Target, a nuclear transport factor 2 family protein from Actinomycetota: MSFDQATMWEALEKRLAETDNPRHRAMLEVGIEHAKAEADRSVERLMATLVEDPAYHFWVRGRDIGPKGADGVRAYYEQFVGSGGAVFESPKERVVVDDHNVVSEAEVSNYVPGKVAAARGYTVPDDSGHYLVRFRNIVFFVFGEDPTRAIGEDSVTSMDPDAWERVADADLPEAYTHYLAELG

Starting nanobody, numbered sequentially along its chain: DVQLQESGGGSVQAGGSLTLSCTASGLVVSFLGVGWYRQAPGKERELIATISFDYLTKYKDSVQGRFIITRDNTGDNTKSTVTLQMNRLKPEDTAVYYCNTPGTLGTPDTWGQGTRVTVSS

Here is the predicted structure of the unmutated complex.
């Protein structure tokens, strides 16, 4: 089964090729670099796309659980890249750009160790297993006056908490198994 | 590092109520699930309630409808207070109650020190 992390940024690259507005182009370039840094699991490159004091807003069940400040956002990304859950596809179904936002909507397909799902408080049948979860995600990559550094990331996520699908070892993407091997 | 501190245990008559609190602190605690366990004298520790990072709750059948787990995070997400409201208590609820955050890849669980609940008939 083919797995393609380029889905995280390729729709933004297509939009960039169609965009003449210099501010919008700069913002899209930041969004592309941010997505590539996620795929490369580089916390330093991720932080470099942000202002000095960023704020994230992740709206889940009526609550904002997004990290705030440089320390909070860095800790979030260190946990994200070290967790075993940082491998996903995100083919953007919609990309919207205005003077302050790059917005994308996708059905995300995320591969996650059962132990990581358990650590987040979910119940999976076998926490030594590996899981695929699919969810609808709308992400705002938000900019102030400087289009070369984002002020934060806002998201709304719709996920069925029972939609964890166990994946047989033979069906796991190489990108995922390689990532787990690098962790340990 | 995650740190957990429990409070709120004590003695109560059957039919009464108690509220337990677990304060979790650390840079990423808002992204961790929290569970309440209990251990009655002479019995194994058992999981009775969980709340996920995104506020999904689950309960063991023996406490469903009587116990309510809730969670409140600070605005910067470095502290999480997880509360177990225990209603219509029965003598069989007598136990030491522990809060827990499960470990991730290669890390052990974090446990609180425990808080004793005694329910007299």
């Amino acid at each position: 089964m083919s797995f393609d992390q380029a889905t995280m940024w390729e729709a933004l690259e297509k939009r960039l090729a169609e965009t003449d507005n210099p501010r919008h182009r700069a913002m899209l370039e930041v969004g592309i670099e941010h997505a590539k840094a996620e795929a490369d699991r580089s916390v330093e490159r991720l932080m470099a796309t942000l202002v000095e004091d960023p704020a994230y807003h992740f709206w889940v069940r009526g609550r904002d659980i997004g990290p705030k400040g440089a320390d909070g956002v860095r800790a979030y990304y260190e946990q994200f890249v070290g967790s075993g859950g940082a491998v996903f596809e995100s083919p953007k179904e919609r990309v919207v750009v205005d003077d302050h936002n790059v917005v994308s909507e996708a059905e995300v397909s995320n591969y996650v160790p059962g132990k990581v799902a358990a650590a987040r408080g979910y119940t999976v049948p076998d926490d030594s297993g590996h899981y695929l979860v699919r969810f609808r995600n709308i992400v705002f990559f938000v900019f102030g006056e400087d289009p070369t550094r984002a002020i934060g990331e806002d998201s709304v996520t719709s996920m069925d908490p029972d939609a964890w699908e166990r994946v047989a070892d033979a069906d796991l993407p190489e990108a995922y198994t390689h990532y787990l091997a690098e962790l340990g | 590092d995650v740190q957990l501190q429990e409070s709120g245990g004590g003695s109560v008559q059957a039919g009464g109520s108690l509220t337990l609190s677990c304060t979790a602190s650390g840079l990423v605690v808002s992204f961790l699930g929290v569970g309440w366990y209990r251990q009655a004298p002479g019995k194994e520790r058992e999981l009775i309630a969980t709340i996920s990072f995104d506020y999904l709750t689950k309960y063991k059948d023996s406490v469903q409808g009587r116990f309510i787990i809730t969670r409140d995070n600070t605005g910067d997400n470095t502290k999480s207070t997880v509360t177990l409201q225990m209603n219509r208590l029965k003598p069989e609820d007598t136990a030491v109650y522990y809060c827990n955050t499960p470990g991730t890849l290669g890390t052990p669980d974090t446990w609180g020190q425990g808080t004793r609940v005694t329910v007299s008939s």

All structures and binding outcomes here are computed predictions, not measurements.

## Candidate 1

What does T104G do in the binder's CDR3?

Prediction: Binding is stronger in the model, and this candidate becomes the incumbent. Neither threonine nor glycine makes much contact, but neighbouring binder Leu105 trades target Pro113 for Gln79 and Ala119. Glycine's flexibility may let the loop settle more comfortably.

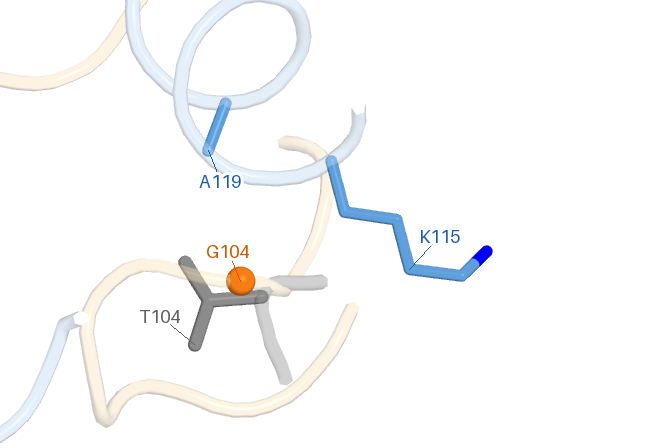
T104G, with the old side chain in gray, the new residue in orange, and target Lys115 and Ala119 in blue. Dashes in these pictures mark polar contacts in a single prediction; only those that persist from model to model count as bonds in the text.

## Candidate 2

How does S52E in CDR2 fare?

Prediction: It brings a large predicted loss, so serine stays. Both residues rest against target Gly121 and Tyr122, but binder Leu56 now loses Tyr122. The longer, charged glutamate may be hard to accommodate so close to the target loop.

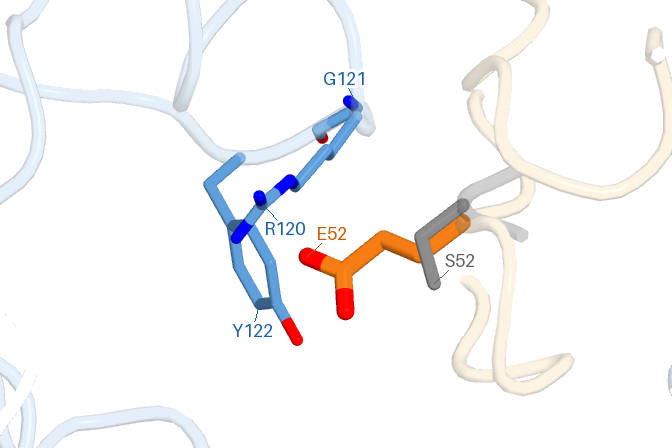
S52E beside target Arg120, Gly121 and Tyr122.

## Candidate 3

What comes of S30G+S52R?

Prediction: Predicted binding is far weaker, and both changes are dropped. In CDR1, Gly30 lacks serine's hydrogen bond to the target's Ile65 backbone. Binder Arg52 keeps target Gly121 but loses Tyr122, while its neighbours Phe53 and Asp54 lose hydrogen bonds to target Arg120 and Tyr122. Arginine's bulk may displace CDR2, though either change could contribute.

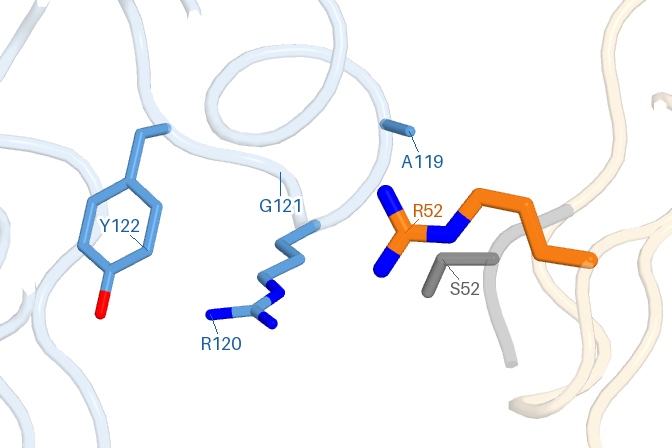
S52R beside target Ala119, Arg120, Gly121 and Tyr122.

## Candidate 4

How does CDR2 respond to S52V+L56W?

Prediction: This is a far poorer predicted binder and is set aside. The incumbent's Ser52 and Leu56 both touch target Tyr122, and Leu56 also meets target Arg61 and Pro161. The candidate cannot be placed reliably on the target, so crowding by the larger side chains is only a guess.

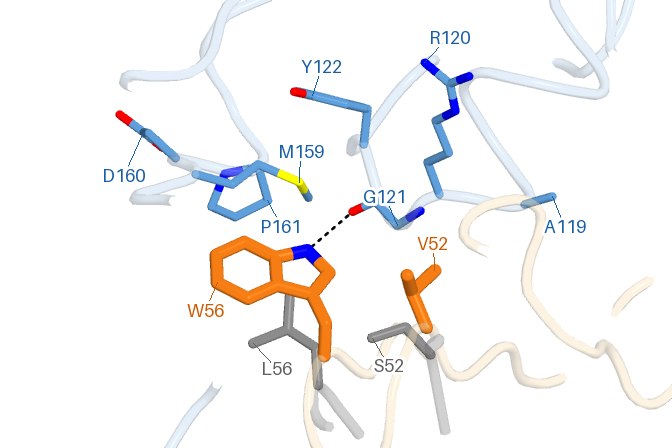
S52V+L56W with target residues including Gly121, Tyr122 and Pro161.

## Candidate 5

What is the effect of L32D+D54W+Y55F?

Prediction: The trio is predicted to impair binding greatly and is not kept. Binder position 32 in CDR1 goes from marginal contact to a salt bridge with target Arg120. Binder Trp54 reaches target Thr157 and Met159 but gives up aspartate's hydrogen bonds with Arg61 and Tyr122. The nanobody shifts, perhaps to fit the large ring, and sheds other CDR1 contacts.

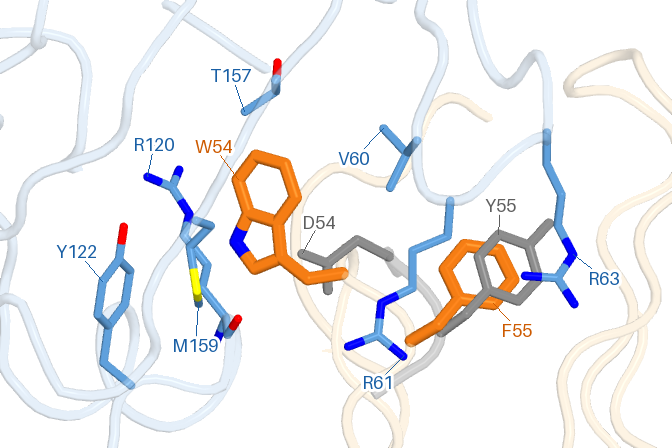
D54W+Y55F with target residues including Val60, Arg61, Arg120 and Tyr122.

## Candidate 6

Where does Y55F+P102R lead?

Prediction: It gives a predicted gain, and both changes are carried forward. Binder Phe55 keeps tyrosine's contacts with target Val60, Arg63 and Ile65 and adds Arg61, suggesting that the hydroxyl is dispensable. In CDR3, Arg102 touches target Ala118 as proline did and forms a salt bridge with Asp127. That charge pairing plausibly helps, but neither change is tested alone.

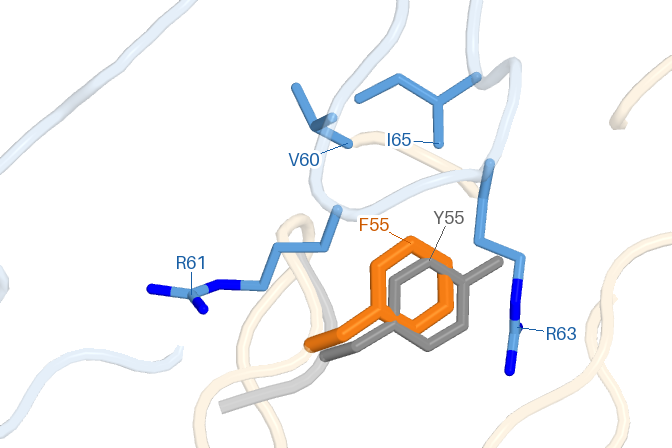
Y55F beside target Val60, Arg61, Arg63 and Ile65.

## Candidate 7

What happens with F53M+G106R+P108S?

Prediction: The result is a better predicted binder and the new incumbent. Binder Met53 loses phenylalanine's contact with target Ile65 but preserves the backbone hydrogen bond to Arg120 and the packing against Arg120 and Tyr122. In CDR3, Arg106 reaches target Leu183 where glycine had no lasting contact, while position 108 stays off the interface. The credit cannot be divided among the three.

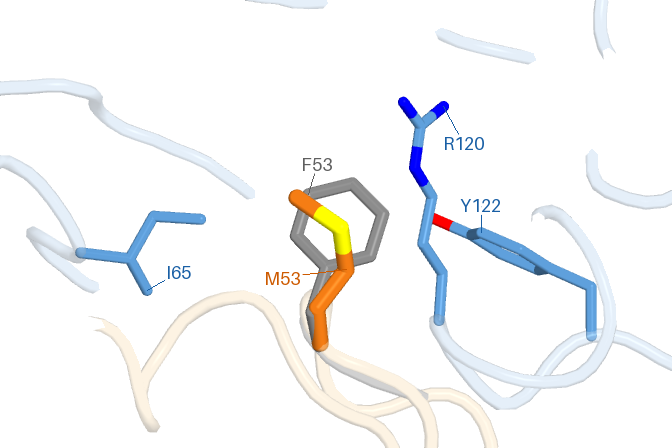
F53M beside target Ile65, Arg120 and Tyr122.

## Candidate 8

How does F31M+M53N+D109P compare with the incumbent?

Prediction: Predicted binding is weaker, so the incumbent stands. Binder Met31 retains target Phe58, Ile65 and Tyr76 but loses Pro67. Binder Asn53 keeps its backbone bond but trades packing on target Arg120 and Tyr122 for Ile65. CDR3 position 109 has no lasting contact either way. A poorer hydrophobic fit is a reasonable explanation.

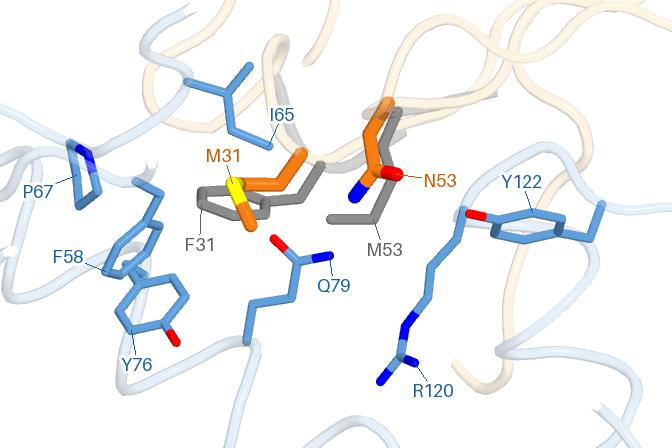
F31M+M53N with target residues including Phe58, Pro67, Tyr76 and Tyr122.

## Candidate 9

What does L56D do in CDR2?

Prediction: Predicted binding is about the same, and leucine stays. Aspartate loses target Tyr122 but forms a salt bridge with Arg61. It also lies near the like-charged target Asp162, which pairs with binder Lys58. These benefits and costs may cancel.

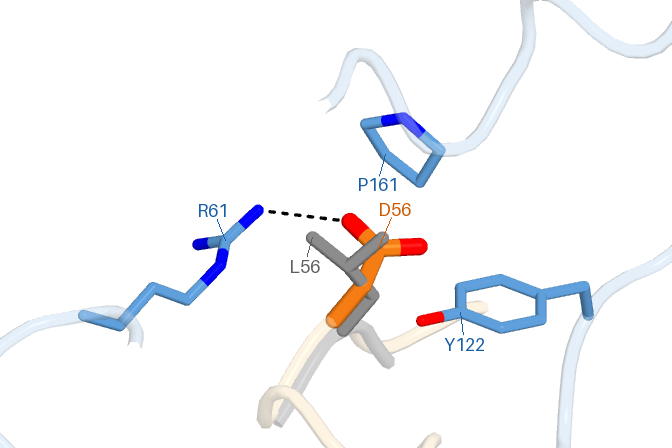
L56D beside target Arg61, Tyr122 and Pro161.

## Candidate 10

What follows from V28T+L105F+R106N?

Prediction: There is no clear predicted gain or loss, and none is adopted. Binder Thr28 touches target Ala75 and Gln79 as valine did. In CDR3, Phe105 swaps target Val116 for Leu180 and Leu183, and Asn106 replaces packing on Leu183 with a hydrogen bond to its backbone. These new contacts may offset those lost at binder Ser30 and Phe31.

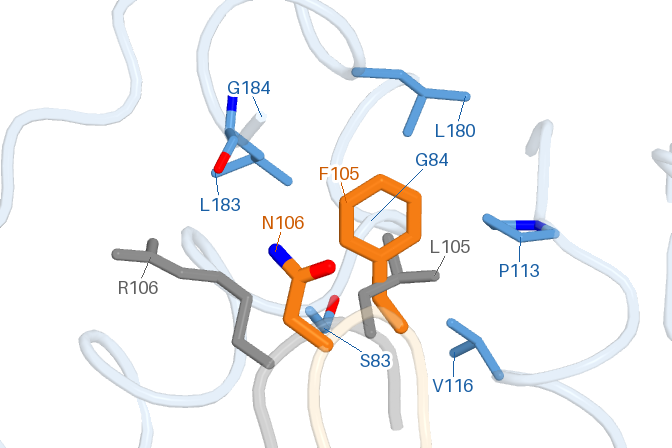
L105F+R106N with target residues including Pro113, Val116, Leu180 and Leu183.

## Candidate 11

How does F31Y+G103L fare?

Prediction: The pair is predicted to impair binding and is dropped. Binder Tyr31 hydrogen-bonds to the target's Ile65 backbone but loses Phe58 and Pro67, so a hydroxyl may suit this hydrophobic patch poorly. Binder Leu103, like glycine, only grazes the target, though it may restrict the shape of CDR3.

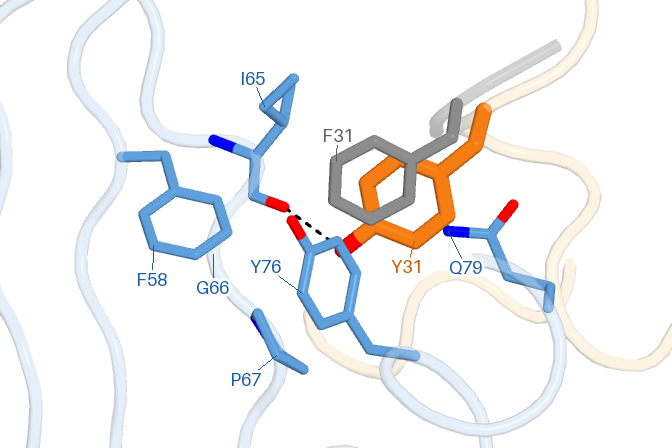
F31Y with target residues including Phe58, Ile65, Pro67 and Tyr76.

## Candidate 12

What does M53D+F55K+K58Q bring to CDR2?

Prediction: A large predicted loss leaves the incumbent in place. Binder Asp53 gains a salt bridge with target Arg120 but loses Tyr122, and binder Gln58 hydrogen-bonds to target Thr123, which lysine merely touched. Binder Lys55 gives up target Val60 and Ile65 and puts positive charge beside Arg63. Repulsion and lost packing probably outweigh the new polar contacts.

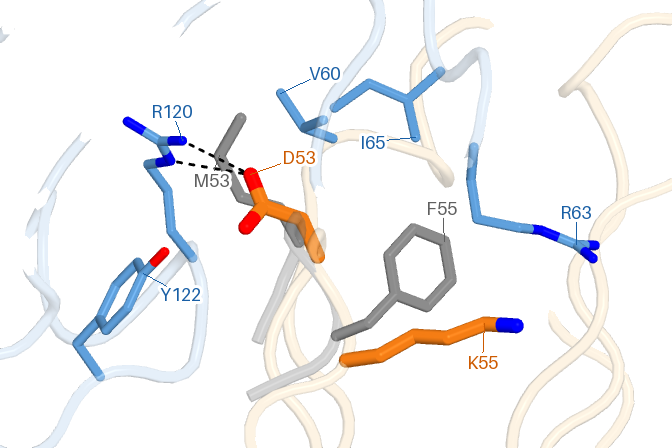
M53D+F55K beside target Val60, Arg63, Ile65, Arg120 and Tyr122.

## Candidate 13

What is the effect of L27R in CDR1?

Prediction: Predicted binding is essentially unchanged, so leucine remains. Arginine keeps the contact with target Ala75 and adds a salt bridge to Glu78. Contacts lost at binder Ser30, Phe31 and Met53 may balance that addition.

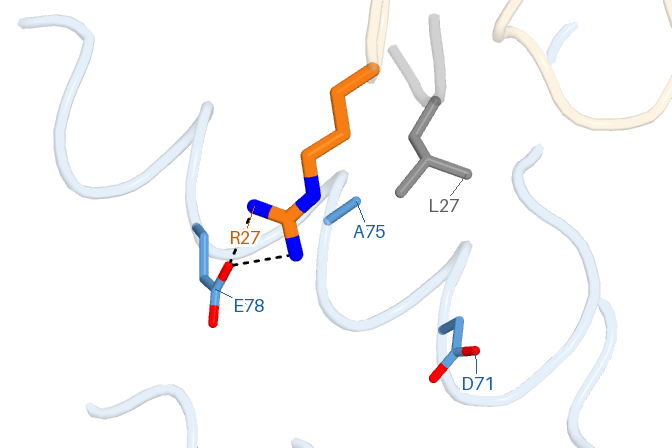
L27R beside target Asp71, Ala75 and Glu78.

## Candidate 14

What happens with S52I?

Prediction: Predicted binding is far weaker, and serine is retained. Serine sits against target Gly121 and Tyr122, whereas isoleucine yields no trustworthy model of the complex to inspect. Together with the glutamate, arginine and valine candidates, this suggests little room for anything larger than serine.

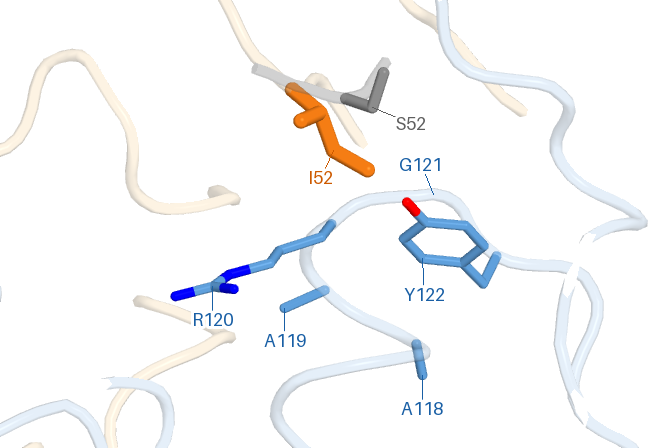
S52I with the target stretch from Ala118 to Tyr122.

## Candidate 15

Where does G33D+M53Y+D54Q lead?

Prediction: It makes a much poorer predicted binder, which is discarded. In CDR1, Asp33 loses glycine's backbone hydrogen bonds to target Ala119 and Arg120. Binder Tyr53 loses its bond to Arg120 too, and binder Gln54 keeps only target Val60. The nanobody moves, possibly because the larger residues hold the two backbones apart.

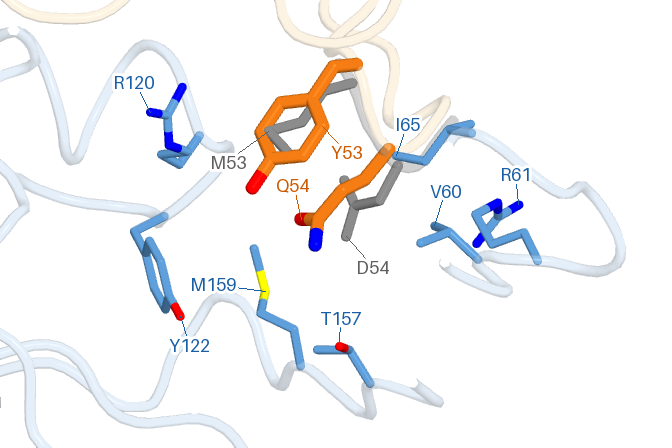
M53Y+D54Q with target residues including Val60, Arg61, Arg120 and Tyr122.

## Candidate 16

How does CDR3 respond to G103P?

Prediction: The change is predicted to impair binding, so glycine stays. Both residues only brush target Lys115 and Ala119, but binder Gly104 and Gly33 lose backbone hydrogen bonds to target Lys115 and Arg120, respectively. Rigid proline may prevent the loop from positioning its neighbours.

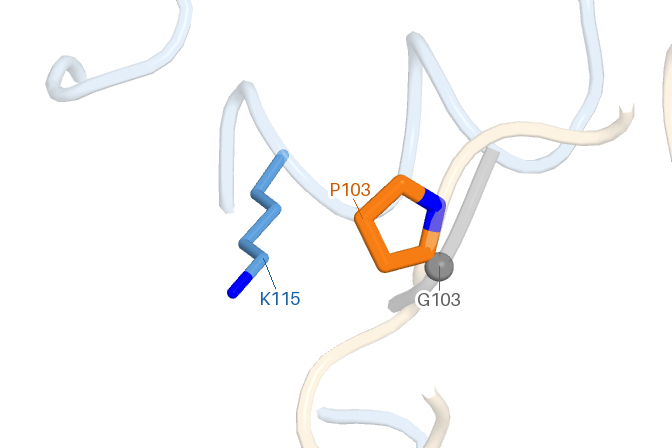
G103P beside target Lys115.

## Candidate 17

What comes of S30T+R102D?

Prediction: The outcome is a predicted loss, and neither change is kept. Binder Thr30 preserves serine's contacts with target Ile65. Binder Asp102 loses the salt bridge to target Asp127 and scarcely meets Ala118 and Ala119, making the charge reversal the likelier cause.

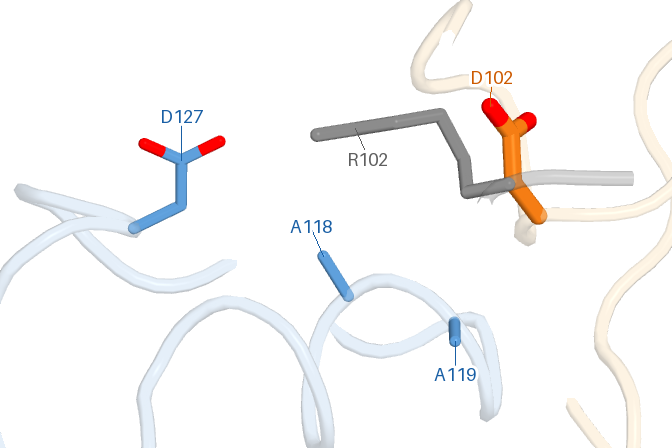
R102D beside target Ala118, Ala119 and Asp127.

## Candidate 18

How does G33A+M53V+R102A compare with the incumbent?

Prediction: It is a poorer predicted binder and is not adopted. Binder Ala33 keeps the backbone bond to target Ala119 but loses the one to Arg120. The shorter binder residues Val53 and Ala102 no longer reach target Tyr122 and Asp127, respectively. Any of these losses could matter.

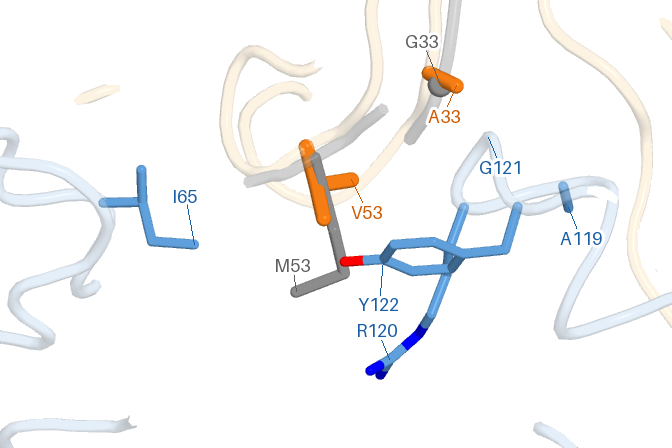
G33A+M53V with target residues including Ala119, Arg120 and Tyr122.

## What the predictions favor

The best design carries T104G+Y55F+P102R+F53M+G106R+P108S, and its predicted binding is far stronger than the starting nanobody's, with a confidently modelled interface.

Its sequence: DVQLQESGGGSVQAGGSLTLSCTASGLVVSFLGVGWYRQAPGKERELIATISMDFLTKYKDSVQGRFIITRDNTGDNTKSTVTLQMNRLKPEDTAVYYCNTRGGLRTSDTWGQGTRVTVSS

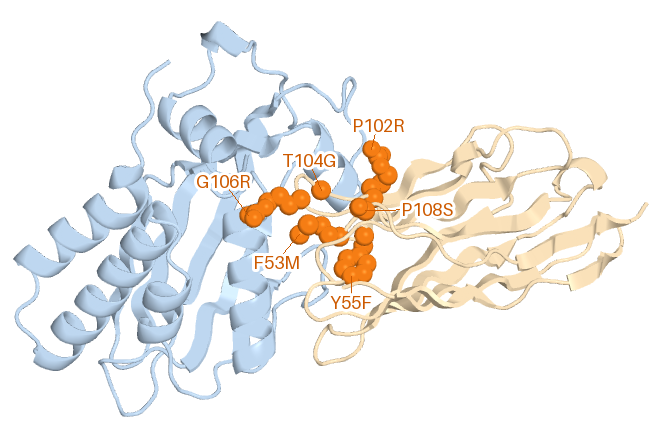
The final complex, with the target pale blue, the binder pale orange and the side chains that differ from the start as orange spheres.

The predictions favor a binder whose backbone, at Gly33 and Met53, hydrogen-bonds to the backbone of target Ala119 and Arg120. Small residues seem to permit this close approach, most clearly binder Ser52 and probably Gly33. Beside them, binder Asp54 links target Arg61 and Tyr122 through hydrogen bonds.

Hydrophobic side chains appear to suit the surrounding surface: binder Phe31 against target Phe58, Ile65, Pro67 and Tyr76, binder Phe55 against target Val60 and Ile65, and binder Met53 against target Tyr122. In CDR3, the predictions favor glycines at 103 and 104, and an arginine at 102 facing target Asp127. The evidence for that arginine and the hydrophobic residues comes from combined changes. Binder positions 27, 28, 56, 105 and 106 tolerate the alternatives tried.

The predictions argue against enlarging binder position 52 or stiffening 103, and more tentatively against bulk at 33 or 54, positive charge at 55 and negative charge at 102. A new salt bridge is no assurance of a predicted gain when existing packing or hydrogen bonds are lost with it.